# Substitutions in a minibinder against a nucleotidyltransferase domain protein

The target was a polymerase beta nucleotidyltransferase domain-containing protein from Gammaproteobacteria: MVTMNAIVALCDNGFMSTESNAPLLARLAALLAEQPDIQLAIVFGSLASGRLRSDSDVDVAVLADEPISQERKARLIELLAQTSARPVDLVDLRTAGVPIRRSVLLGGRRLLCRDKAAYASLLSRMLADSADFLPYRERLLRQRRDAWIR

The starting design was a minibinder of 91 residues: MSLEEKYNKILEISKKRLREYFEEFKEEIKKESDDPEVIEEMYVEFFEEMFLEFFKFLDKQFKREKEREFKNSILLEVFMFLQDLKEKSLR

The two are predicted to dock like this:
């Protein structure tokens, strides 16, 4: 099977695809690693799915020790935008609603994690809050649950 | 059985069972499609469904508040394990 990185590279102008995104992801991770108040950072949206277009925004979610002030948020957006050369949407995971938390945690791509316990707690809470909202294949779901551990 | 023994047993059994289910799922995917976008959607749906079922299983295993940290730790370890399986399968 052609890898996801290779699939994207073959479908675009040769070599701009997922390998192009890997340097961007590395630069974003390095920038966020320089921010000591950031305990968890996740890219989501088109960058996370490997479908970033030339006109796409960069979607980043972060968890800090406390809710991020508007001044800190604006500063982070500026730094991330300079690094990515793109508009940035920044989500504070401490205050985000359930639909956004679910999209970030399940569909996102982790850049940085300094606090595994906080990450695990966010994940557990999101699953508990959204248990009835996940789409199901009815037959598959029942069979998996019944046979999970015998 | 100690909480630590229960933690290790559940983690080990869960990774083994999830890998087995994943191998069965790979065989089903081969029958369904060779379109990369469809394959990716099937993997995403599979991992989300299995992860939700695993969470429900953990809820049954760890009901006391004092057990919450062990439950959360297992949940994260299994989540990372499943993400790694998904990434390797989509490469």
């Amino acid at each position: 099977m052609v890898t996801m990185n290779a699939i994207v590279a073959l479908c675009d102008n040769g070599f701009m695809s997922t390998e192009s995104n890997a340097p961007l992801l590395a630069r974003l991770a390095a920038l966020l690693a320089e921010q000591p108040d950031i305990q968890l950072a996740i890219v989501f949206g088109s960058l996370a799915s490997g479908r970033l277009r030339s006109d796409s925004d960069v979607d980043v979610a972060v968890l800090a020790d406390e809710p991020i002030s508007q001044e800190r948020k604006a500063r982070l957006i500026e730094l991330l935008a300079q690094t990515s050369a793109r508009p940035v949407d920044l989500v504070d995971l401490r205050t985000a609603g359930v639909p956004i938390r679910r999209s970030v945690l399940l569909g996102g791509r982790r850049l940085l994690c300094r606090d595994k316990a906080a990450y695990a707690s966010l994940l557990s809470r999101m699953l508990a809050d959204s248990a009835d909202f996940l789409p199901y294949r009815e037959r598959l779901l029942r069979q998996r649950r019944d046979a999970w551990i015998r | 059985m100690s909480l630590e023994e229960k933690y290790n047993k559940i983690l080990e059994i869960s990774k083994k069972r999830l890998r087995e289910y994943f191998e069965e799922f790979k065989e089903e995917i081969k029958k369904e499609s060779d379109d990369p976008e469809v394959i990716e959607e099937m993997y995403v749906e599979f991992f989300e469904e299995m992860f939700l079922e695993f969470f429900k299983f953990l809820d049954k295993q760890f009901k006391r508040e004092k057990e919450r940290e062990f439950k959360n730790s297992i949940l994260l370890e299994v989540f990372m394990f499943l993400q790694d399986l998904k990434e390797k399968s989509l490469r």

The site centred on a largely nonpolar helical surface of the target that included L106, Y119, A120, L123 and L127. Target W148 offered a separate aromatic surface, and R51, R102 and R145 supplied positive charge. The binder approached mainly with its second and third helices.

All structures and binding effects described here came from prediction, not from laboratory measurement. Each variant was compared with the parent sequence, the best design up to that point.

## E69K

Binder E69, in helix 3, had no stable contact with the target. Reversing its charge left predicted binding essentially unchanged. Lysine found no partner either, which probably explained the tolerance, although the binder moved and its N72 lost a hydrogen bond to target S124. The parent was retained.

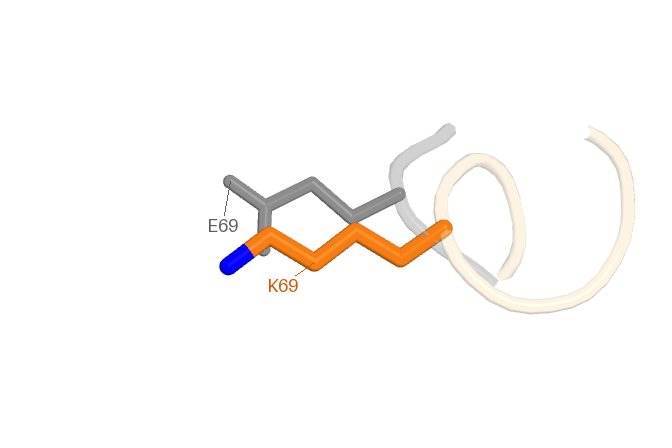
E69K, with no target residue near enough to draw; close-ups show old side chains in gray, new ones in orange and target residues in blue. Only one of the repeated predictions is pictured each time, with dashes for its possible hydrogen bonds; the text goes by what most predictions agree on, which may be fewer bonds.

## F54I

In helix 2, binder F54 rested against target W148. The isoleucine variant scored level with the parent and was not kept. I54 still met the tryptophan in a shifted pose, suggesting that this contact did not require an aromatic ring.

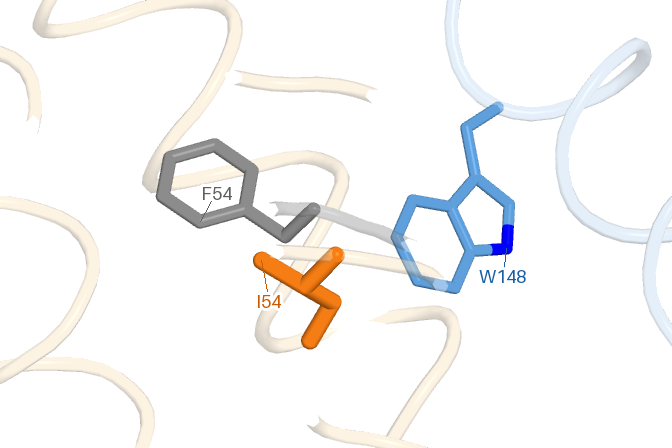
F54I beside target W148.

## F51L

Binder F51, also in helix 2, touched target L106, L123 and L127. Leucine came out ahead in the prediction and was carried forward. Of those partners it kept only L127, but the binder repositioned, bringing its V44 against target L106 and its F79 against target Y119. The smaller side chain may have let neighbouring residues settle more closely.

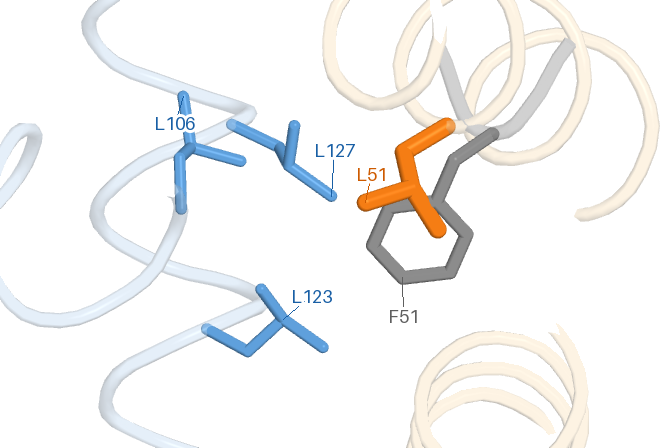
F51L with target L106, L123 and L127.

## L76H

From helix 3, binder L76 lay against target K116, Y119 and A120. Histidine sharply reduced predicted binding and was discarded. It no longer reached K116, and binder F79 lost target Y119. A polar ring was probably a poor match for a surface formed by an aromatic ring, a methyl group and the hydrocarbon stem of a lysine.

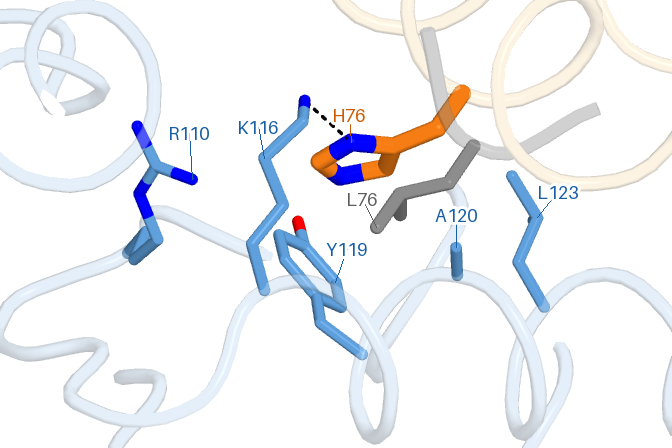
L76H with target K116, Y119, A120 and their neighbours.

## E48V

Binder E48, in helix 2, formed salt bridges with target R102 and R137 while leaning on L106. The valine variant scored below the parent and was dropped. The L106 contact survived as the pose changed, but valine could not pair with the arginines, which suggested that the negative charge mattered.

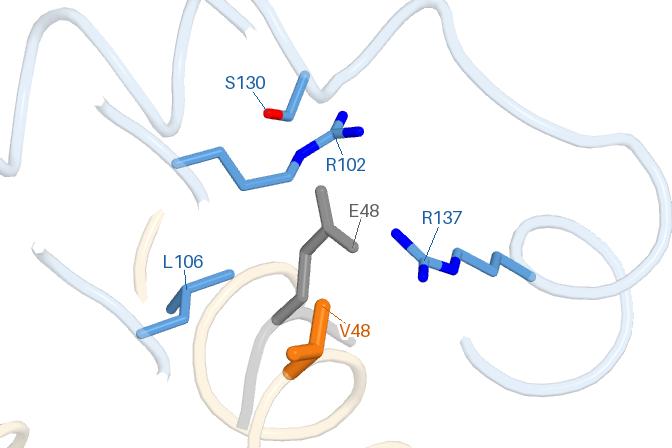
E48V with target R102, L106, S130 and R137.

## R17I + Y21D + L52F

In binder helix 1, R17 and Y21 touched target W148, and Y21 also hydrogen-bonded to the backbone of target R144. Binder L52, in helix 2, met target L127, S130, A131 and L134.

The prediction barely distinguished this variant from the parent, which stayed in place. I17 retained W148, D21 touched only R144, and F52 lay against R102, L127 and S130. The substitutions may have been individually neutral or may have offset one another.

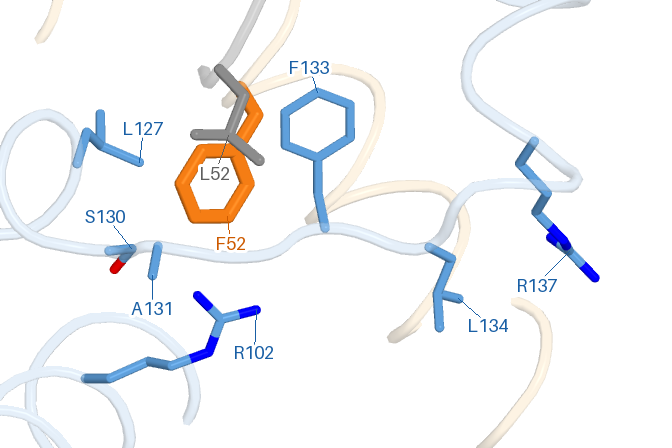
L52F with nearby target residues, including R102, L127 and S130.

## Y21I + L76Y + E87Y

Binder Y21 contacted target R144 and W148, and binder L76 covered target K116, Y119 and A120. Late in helix 3, binder E87 paired with target R109.

Predicted binding was reduced, and the set was rejected. Y76 kept the leucine's partners, but I21 lost steady contact and Y87 only grazed target G108 and R109. The thinner contacts at positions 21 and 87 could have contributed, though neither was isolated.

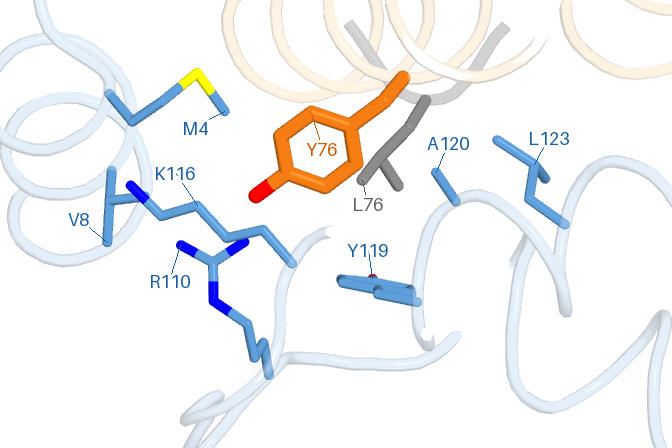
L76Y with nearby target residues, including K116, Y119 and A120.

## E77S + M80Q + Q83W

These positions lay along binder helix 3. E77 brushed target K116, M80 rested on target R110, and Q83 hydrogen-bonded to that arginine.

The variant came out behind in the prediction and was not adopted. Q80 took over hydrogen bonding to R110 and touched target L10, while S77 and W83 made only marginal contact. The binder also shifted, and its V44 and F79 lost the contacts gained with F51L, a possible source of the decline.

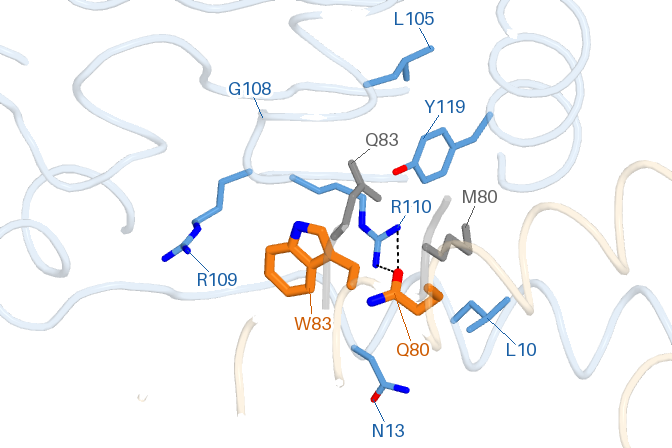
Q83W and M80Q with nearby target residues, including L10, G108 and R110.

## R91F

The binder's last residue, R91, sat in a loop without a lasting target contact. Phenylalanine improved predicted binding and entered the parent sequence. Its ring settled against target S49, G50 and R109, while binder P36 gained target R51 and binder F79 gained target L105. The substitution probably turned a loose terminus into an anchor, and may also have removed an unfavourable charge near R109.

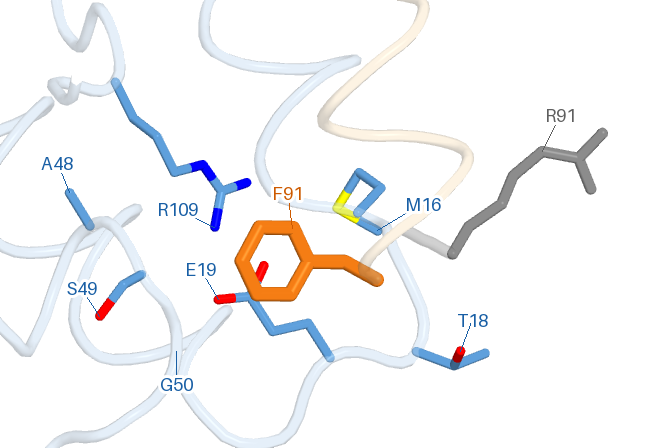
R91F with nearby target residues, including S49, G50 and R109.

## M50S + L52I + M80E

Binder M50, in helix 2, and M80 made glancing contact with target W148 and R110, respectively. Binder L52 lay on target L127, S130 and A131.

This combination scored below the parent and was set aside. E80 formed a salt bridge with R110, but S50 had no stable partner, I52 lost L127, and binder F91 moved off target G50. The new charge pair apparently did not compensate for the lost packing.

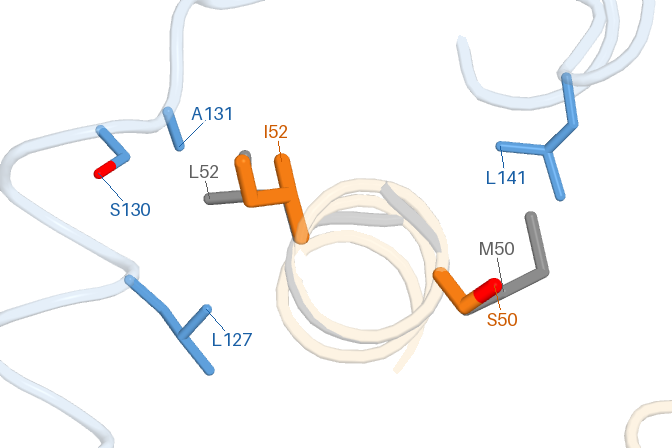
L52I and M50S with target L127, S130, A131 and L141, the old binder overlaid on the new pose.

## L76P

Binder L76 still occupied the surface formed by target K116, Y119 and A120. With proline, the variant fell far behind in the prediction and was discarded. P76 lost Y119, and binder L75 lost target L123 as the pose shifted. Proline lacks the backbone NH used in helical hydrogen bonding, so it probably distorted helix 3 as well as covering less surface.

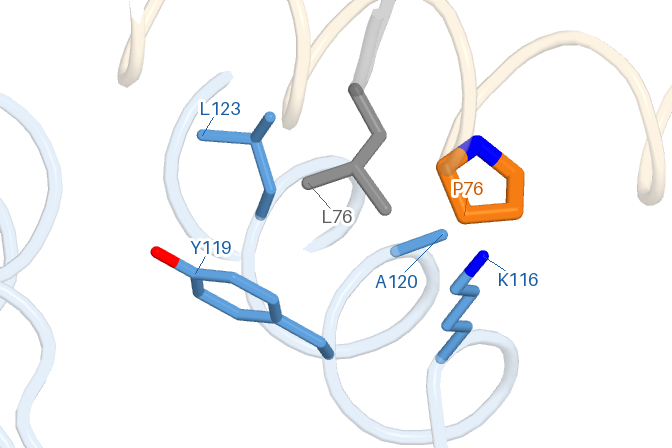
L76P with target K116, Y119, A120 and L123.

## P36Q + E53R + L75Q

In binder helix 2, P36 touched target R51 and made a backbone hydrogen bond to it, while E53 skimmed target L141. Binder L75, in helix 3, sat against target L123, S124 and L127.

Predicted binding dropped steeply, so the parent stood. Q36 lost its contact, Q75 only brushed S124, and R53 made faint contacts that included the like-charged target R145. Placing a polar amide at the leucine patch was a plausible cause, but the three effects could not be separated.

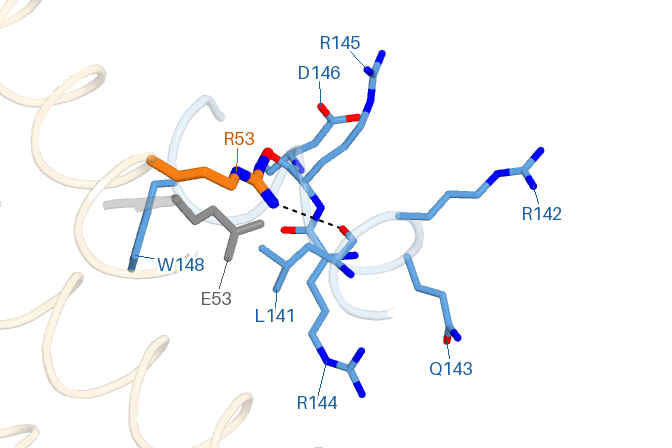
E53R with nearby target residues, including L141, R145, D146 and W148.

## K56T + E69D + L75V

Binder K56, in helix 2, formed a salt bridge with target E138. Binder E69 had no steady partner, and L75 spanned target L123, S124 and L127.

The variant scored below the parent and went no further. T56 exchanged the salt bridge for packing on target R145, D69 remained unengaged, and V75 reached only L123. Together with the glutamine variant, this hinted that position 75 needed both length and nonpolar character, though it was never changed alone.

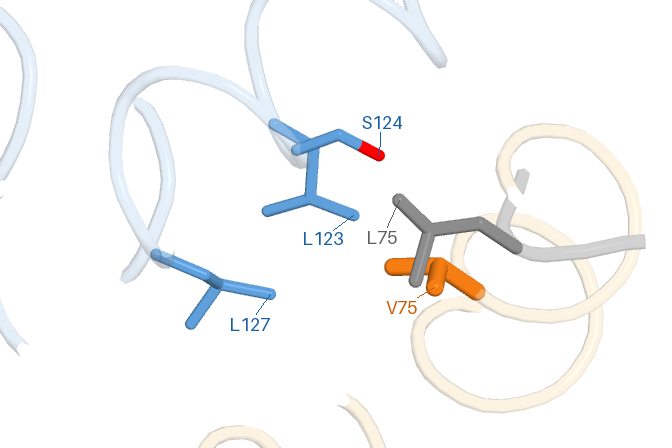
L75V with target L123, S124 and L127.

## V44I + F55L + E87I

In binder helix 2, V44 touched target L106, and F55 touched target S124, L127 and A128. Binder E87 both packed against target R109 and formed a salt bridge with it.

The trio came out ahead in the prediction and became the parent sequence. I44 reached target G107 as well as L106, L55 kept only L127, and I87 stayed against R109 without the charge pair. In the adjusted pose, binder E41 paired with target R102 and binder E48 hydrogen-bonded to target S130. As with F51L, trimming a phenylalanine may have eased the fit, but the gain belonged to the set as a whole.

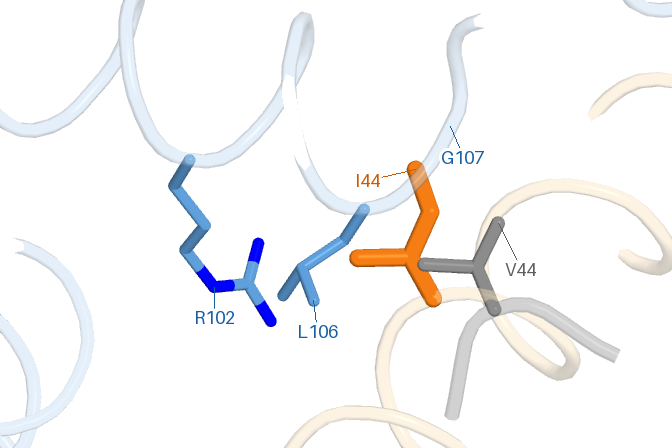
V44I with target R102, L106 and G107.

## L52K

Binder L52 now rested on target L127 alone. Lysine made no appreciable difference to predicted binding and was not kept. It preserved the L127 contact, presumably through its hydrocarbon stem. The pose shifted and binder E48 lost its salt bridge to target R137, and the contacts did not explain why this carried no clear cost.

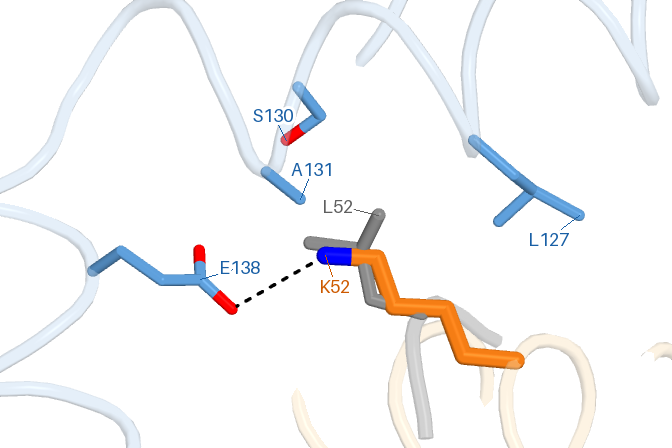
L52K with target L127, S130, A131 and E138.

## S14N + E24Q + F57Y

In binder helix 1, S14 had no stable target contact and E24 paired with target R144. Binder F57, in helix 2, lay against target W148 and I149.

The variant scored about the same as the parent, which was retained. N14 grazed W148, while Q24 and Y57 lost their partners, suggesting that those peripheral contacts contributed little.

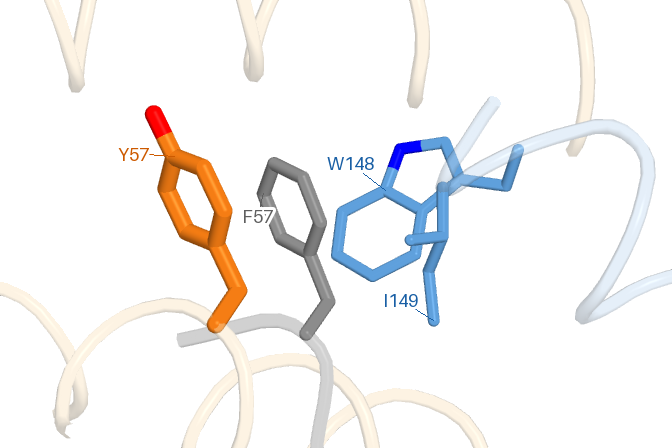
F57Y with target W148 and I149.

## What the target favoured

The best design carried F51L + R91F + V44I + F55L + E87I and scored far above the start, with a confidently predicted interface: MSLEEKYNKILEISKKRLREYFEEFKEEIKKESDDPEVIEEMYIEFFEEMLLEFLKFLDKQFKREKEREFKNSILLEVFMFLQDLKIKSLF

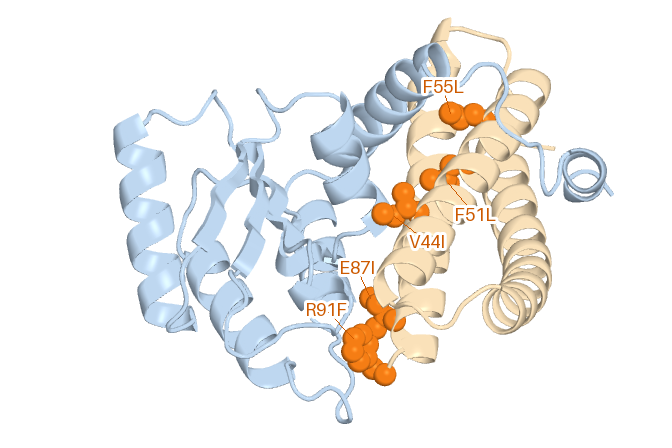
The final complex, with the target in pale blue, the binder in pale orange and side chains that differ from the start as orange spheres.

The predictions favoured aliphatic side chains over the target's central nonpolar surface. Leucine suited binder position 76, against target K116, Y119 and A120, and probably position 75, against target L123 and L127. Binder F79 added aromatic packing nearby. Leucine was preferred to phenylalanine at binder position 51, while L55, I44 and I87 were supported only as a group.

Around this core, the predictions favoured glutamate at binder position 48, facing target R102 and R137, and phenylalanine at position 91, near target G50. Binder positions 54 and 69 tolerated the changes tried, and position 52 accepted lysine. The clearest substitutions to avoid were histidine or proline at position 76 and valine at position 48. Polar or shorter side chains at position 75 were also suspect, and a new salt bridge at the rim did not rescue variants that had lost nonpolar packing.